A binder for this bacterial Rrf2 family transcriptional regulator faces a mixed surface. Greasy side chains, mostly on helices, lie right beside charged and polar ones, and the binder has to cover the first kind without stranding the second away from water. The starting design is a 69-residue minibinder with two helices.

Target: MQITREGDYGIRSVLYLARQPFKKISFVNEISEEYKIPRSFLAKILQKLVKAKLIRSYRGVKGGFSLAKQAREISMLDVIEAIEGKMCLNICLVDKKKCSFSKHCPVSPVWAAVQVKFTDMLKKMNFEDLARQK

Starting design: SGRIIEQIKDILETRKEIKKLIKKIKNAIKKKSNKKTLKSLIQQLKFLIMILKFEIFMLKILIKNKKKA

Predicted structure:
């Protein structure tokens, strides 16, 4: 499994905002330039993050954004799911009808366990801890 | 701290799951299980190893952040 380019840019956007003073309004060009996120992707990514209530947009200041909650309350899982949707490692976990082996598949329970461990790991990774890193 | 201890417990649990999966793969090879089953088990092992690496990375972050405090 691989995080998409859009997911990577979403992570960078939240990391940039987490490194700013809390509630500091950051503009799109700052985020784009500082963390090398193409402007063509950034507007859509920021909209998804606003919809998920991870960041806040501000009226009257063109392209202004800040975190909607404390960085310690925002997990890696929150950001990935806001951009890419629900995490799924195998089609059998999403729709058992599309997997012909779902009733008799010897590996499906193992995939479920791996997915839980992966999502639990991502829940424990918060942006306060990550922002303290270089 | 409690977060460091919990992170160590998670690493140990992931190591145990990797050991279980390695045994499963060895048995699948002995039984000459079909190619799809073996490939899926190996892919799951790759994901668990990746998870272990991230858990260790997170432990290093927690230790480093505690030393800064």

Every structure and change in binding described here is a computer prediction, not an experimental observation. Each trial makes one or more swaps in the best design so far and is compared with it.

## N65→D

What happens when N65, late in the binder's second helix, becomes aspartate? The swap is expected to reduce affinity and is dropped. The asparagine rests against the target's R132 and hydrogen-bonds to Q133. Aspartate has a similar shape, but loses the amide's hydrogen-bond donor and brings a negative charge near the target's D129. Either could matter, though the variant cannot be placed reliably enough to tell.

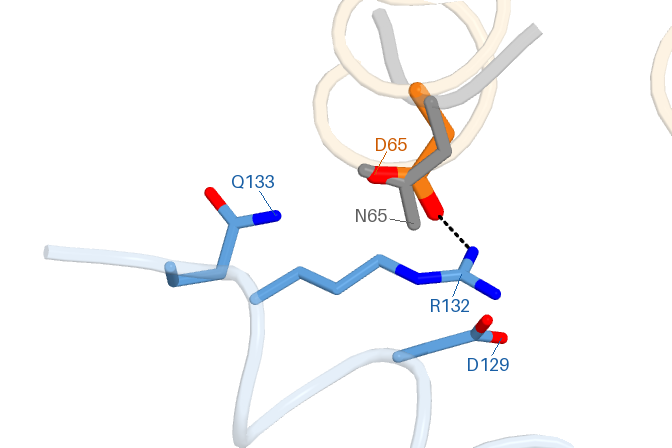
N65→D near the target's D129, R132 and Q133, with the old side chain gray, the new one orange and target residues blue. Only one of the repeated predictions is pictured each time, with dashes for its possible hydrogen bonds; the text follows the consensus of the predictions, so the two can differ.

## R3→E, L21→M and K64→L

How does the binder take R3→E and L21→M in its first helix, with K64→L in its second? Predicted affinity falls, so none is kept. R3 forms a salt bridge with the target's D129, while L21 has no consistent partner and K64 only grazes the target's Q133. Facing an acid with another acid is a plausible cause, but the swaps come together and the variant's position on the target is uncertain.

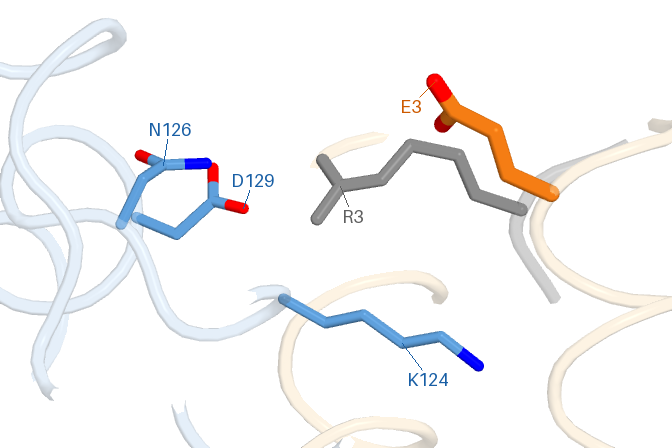
R3→E with the target's K124, N126 and D129.

## F47→M

Can methionine stand in for F47, midway along the second helix? Expected affinity is about the same, and phenylalanine stays. The ring lies against the target's M1 and V114. Methionine keeps those neighbors and also reaches L89, suggesting that this greasy patch accepts a flexible chain as readily as a ring.

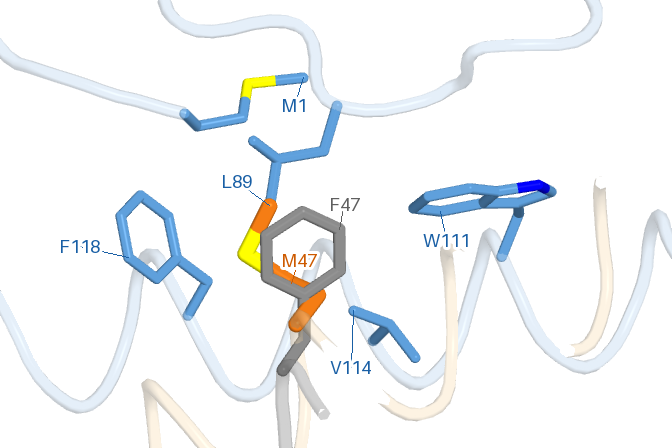
F47→M among the target's M1, L89, W111, V114 and F118.

## F54→M

What does the same exchange do two turns along, at F54? This swap is expected to enhance affinity, and it becomes part of the best design so far. Phenylalanine touches the target's M121, whereas methionine touches both M121 and F118. A chain that bends may settle between these hydrophobic residues more easily than a rigid ring.

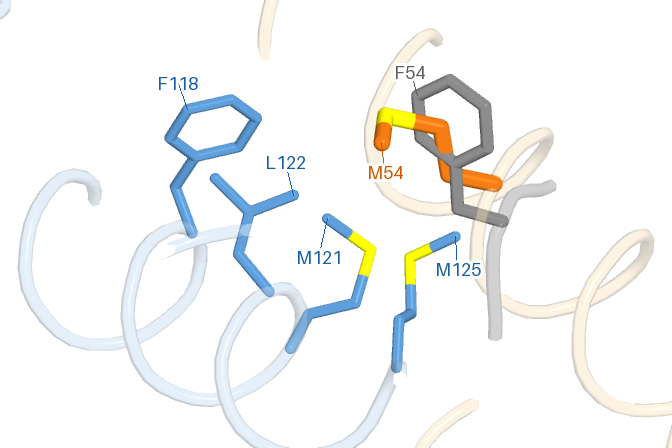
F54→M beside the target's F118, M121, L122 and M125.

## D10→A and S40→L

What comes of D10→A in the first helix and S40→L in the second? The prediction is for little change in affinity, and neither is adopted. D10 gives up a salt bridge with the target's K124, and S40 a hydrogen bond to its W111. The replacements only brush those residues. Neither polar link seems indispensable, although opposing effects could be hidden within the pair.

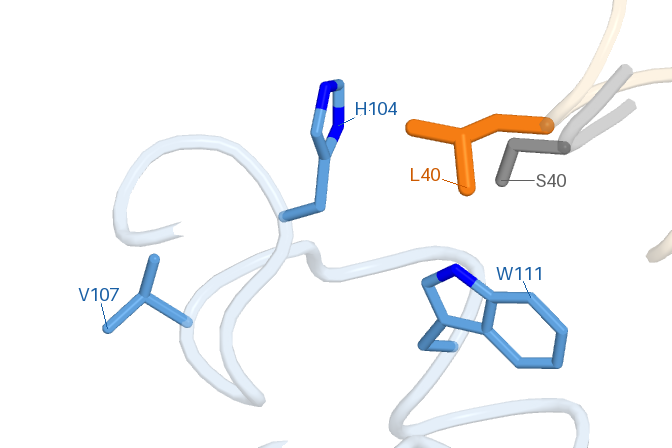
S40→L near the target's H104, V107 and W111.

## Q43→L and F47→W

Do Q43→L and F47→W, a turn apart on the second helix, make a difference? Together they are expected to leave affinity roughly unchanged and are set aside. Leucine leans on the target's W111, just as glutamine does. At position 47, tryptophan keeps the target's L89 and trades M1 for W111 and F118. As with methionine, another large hydrophobic side chain appears to fit without offering an advantage.

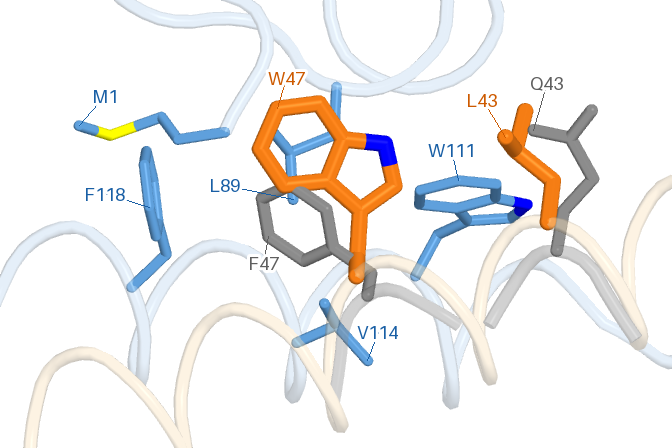
F47→W and Q43→L with the target's M1, L89, W111, V114 and F118.

## E6→S

What about shortening E6, early in the first helix, to serine? Predicted affinity hardly moves, so glutamate remains. Neither side chain makes lasting contact with the target in this design, which probably explains the indifference.

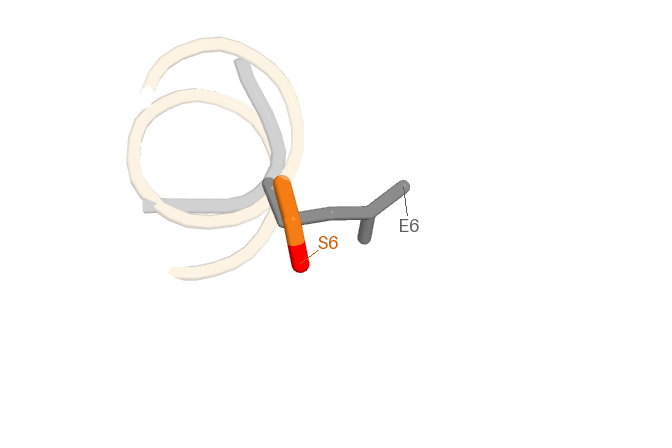
E6→S, with no target residue close enough to be drawn.

## I51→T

How does threonine fare in place of I51, in the middle of the second helix? It is expected to reduce affinity and is discarded. Both side chains sit against the target's K117 and F118, so the partners alone do not explain the result. Threonine is smaller and carries a hydroxyl, and it probably covers the lysine's carbon chain and the aromatic ring less well.

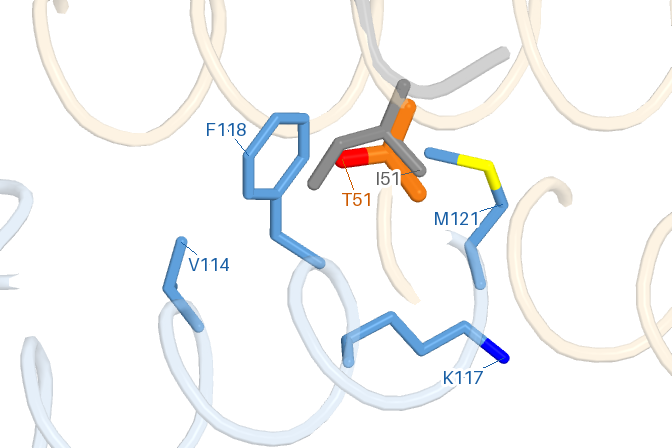
I51→T amid the target's V114, K117, F118 and M121.

## E13→D and F57→I

Does it matter if the binder takes E13→D in the first helix and F57→I in the second? No clear change in affinity is expected, and neither goes forward. Both acids just skim the target's K117, while isoleucine loses the ring's faint contact with the target's M125 and L130. Elsewhere, binder K36 parts from the target's F101, and binder F47 from its M1. These contacts appear to contribute little here.

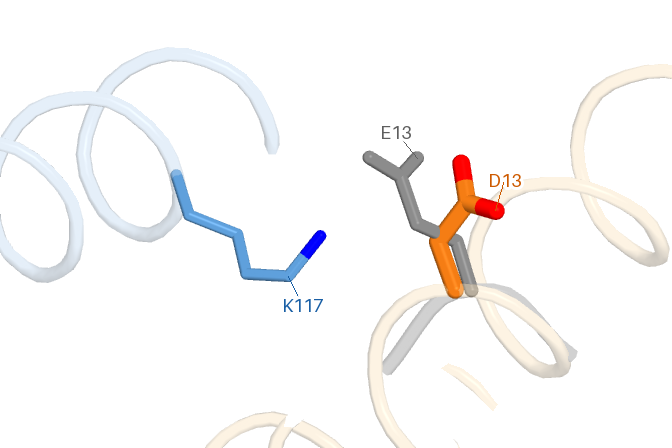
E13→D beside the target's K117.

## M58→Y and K64→N

What follows from M58→Y and K64→N, both in the later part of the second helix? The pair is expected to enhance affinity, and both join the best design so far. Methionine lies against the target's M125 and D129. Tyrosine keeps those contacts, adds K124, and hydrogen-bonds to D129 and the backbone of K124. A ring tipped with a hydroxyl seems well suited to this border between greasy and polar surface. Yet N64 also gains a hydrogen bond, to the target's Q133, which lysine only grazes, so the credit cannot be divided.

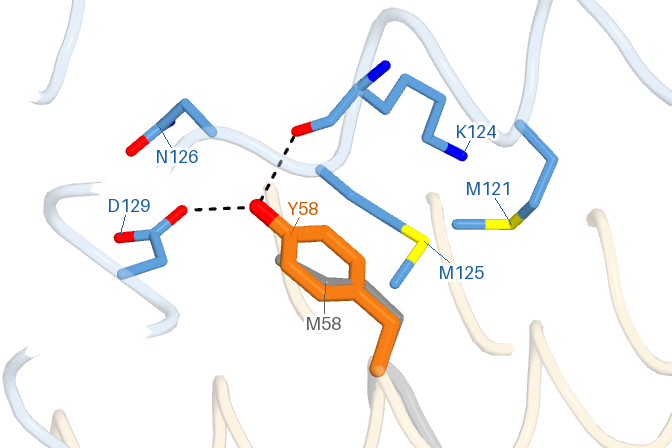
M58→Y with the target's M121, K124, M125, N126 and D129.

## M54→Q

Can the binder's M54 give way to glutamine, a side chain of similar length? The swap is expected to reduce affinity sharply, and methionine stays. M54 nestles against the target's M121, but the glutamine variant has no trustworthy placement from which to read contacts. Since phenylalanine and methionine are both nonpolar, the likely trouble is an amide pushed into an oily spot.

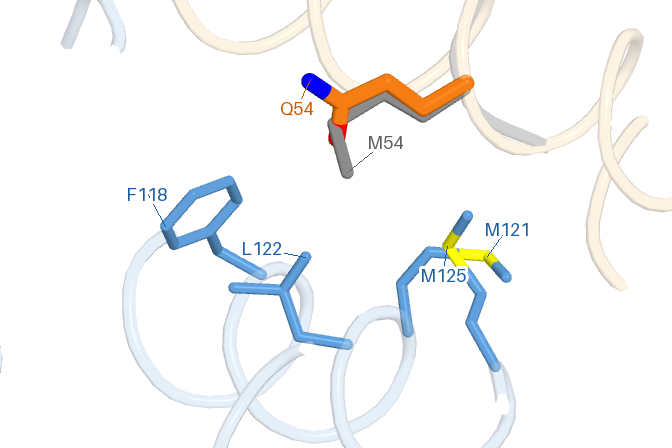
M54→Q, with the variant laid onto the earlier design's pose, near the target's F118, M121, L122 and M125.

## D10→N, Q44→K and N65→H

What if D10→N in the first helix accompanies Q44→K and N65→H in the second? A large drop in affinity is predicted, and all three are rejected. N10 loses the salt bridge to the target's K124, though binder E6 picks one up. K44 keeps glutamine's contacts with the target's V110 and W111 and adds V114, placing a charge on hydrophobic surface.

H65 retains a hydrogen bond to the backbone of the target's D129 but loses those to R132 and Q133, and binder K68 lets go of the R132 backbone too. Alanine at position 10 was tolerated in an earlier pair, so suspicion falls more on positions 44 and 65, without singling out either.

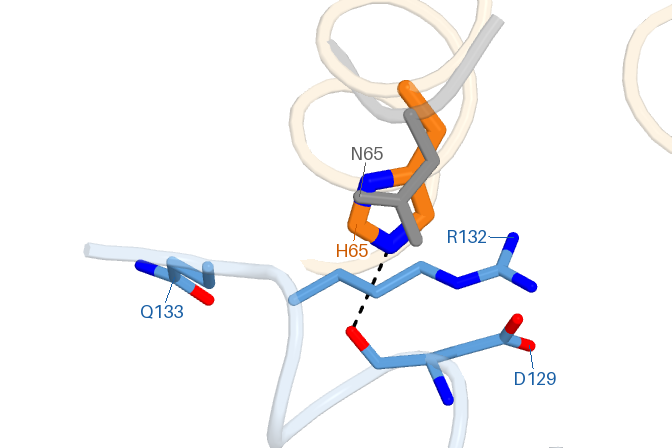
N65→H near the target's D129, R132 and Q133.

## E13→Q

What does removing the charge from the binder's E13 do? With glutamine there, expected affinity holds about level, and the swap is not kept. In the best design so far, E13 forms a salt bridge with the target's K117, which glutamine merely brushes. The bridge may be worth little because water competes for both charges.

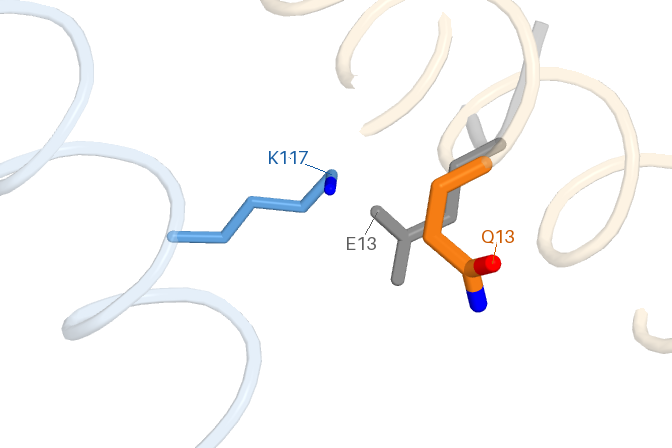
E13→Q next to the target's K117.

## T14→N and L62→F

How do T14→N in the first helix and L62→F in the second play out? They are expected to reduce affinity greatly and are left behind. Threonine rests against the target's K117 and hydrogen-bonds to it, while asparagine makes no lasting contact. At position 62, a light touch on the target's D129 becomes firmer with phenylalanine. The ring may crowd that acid or shield it from water, and asparagine may weaken the helix, but the pair cannot be separated.

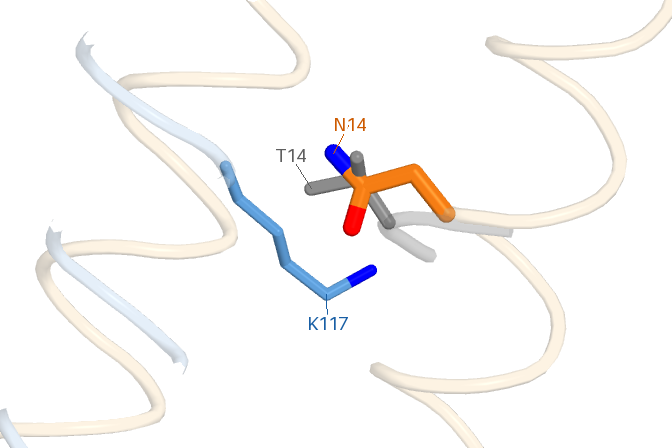
T14→N beside the target's K117.

## Q44→A, M50→F and E55→R

What is the effect of Q44→A, M50→F and E55→R, all on the second helix? The set is expected to enhance affinity greatly, and all three enter the best design so far. Alanine keeps contact with the target's W111 but releases V110, taking a polar group off a greasy surface. Position 50 shifts from the target's F118 to its M1.

Glutamate at 55 only skims the target's K117 and M121. Arginine lies along M121, hydrogen-bonds to the K117 backbone and forms a salt bridge with the target's D120. That is an attractive explanation, though no swap is tested alone.

Elsewhere, binder E6 gains a salt bridge with the target's K124. The predicted gain comes even though binder D10 now sits near the like-charged D120 of the target, binder T14 loses K117, and binder F57 loses M125.

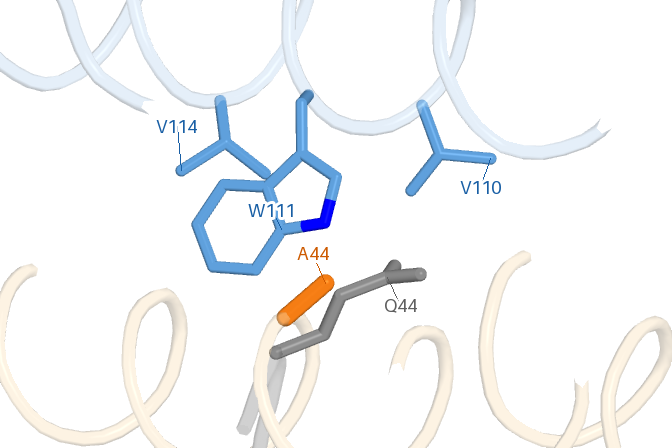
Q44→A with the target's V110, W111 and V114.

## T37→I

What does isoleucine do in place of T37, early in the second helix? Affinity is expected to stay much the same, so threonine is retained. It grazes the target's P106 and V107, whereas isoleucine settles against both and reaches F101. The contacts do not explain why this closer fit brings no gain.

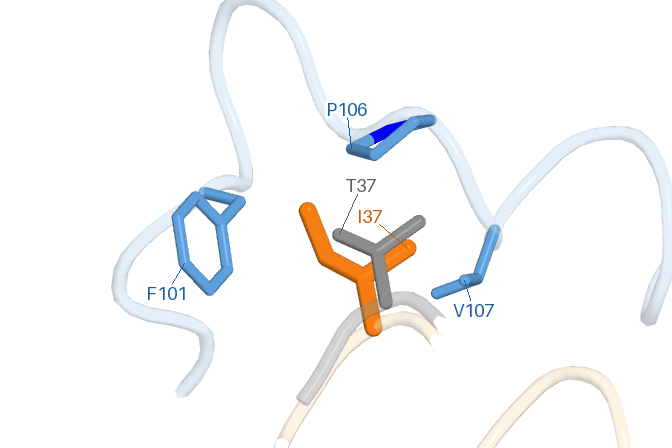
T37→I near the target's F101, P106 and V107.

## What this target wants

The best design overall carries Q44→A, M50→F, F54→M, E55→R, M58→Y and K64→N. Its interface is modelled with confidence, and its predicted affinity is far higher than that of the starting design.

Final design: SGRIIEQIKDILETRKEIKKLIKKIKNAIKKKSNKKTLKSLIQALKFLIFILKMRIFYLKILINNKKKA

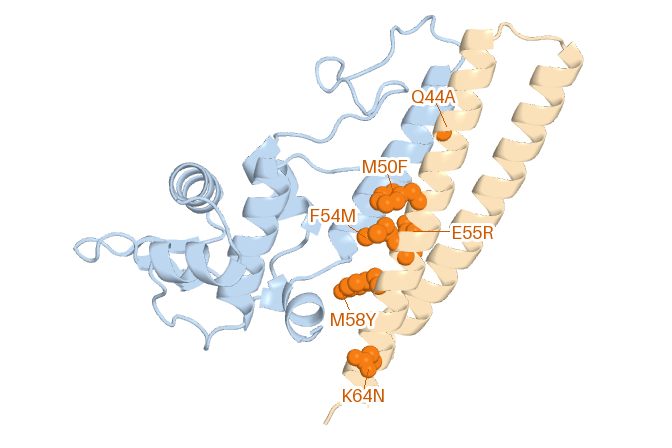
The whole final complex, with the target pale blue, the binder pale orange and side chains that differ from the start as orange spheres.

The predictions favor a hydrophobic face on the binder's second helix, laid across the target's W111, V114, F118 and M121. Binder position 47 accepts several large nonpolar side chains, 51 prefers isoleucine to threonine, and 54 does best with methionine among those tried. Alanine at 44 and phenylalanine at 50 suit this face as part of a group of swaps.

Around it, the predictions favor side chains that match the target's acids and exposed backbone: arginine at binder position 55 for D120, tyrosine at 58 for K124 and D129, and asparagine at 65 near D129 and R132. Evidence for the first two, and for asparagine at 64, comes from combined swaps. The first helix's salt bridges from positions 10 and 13 seem more negotiable.

The clearest things to avoid are polar side chains at binder positions 51 and 54 and aspartate at 65. More tentatively, the predictions disfavor lysine at 44, histidine at 65, asparagine at 14, and either an acid at 3 or a bulky ring at 62 facing the target's D129.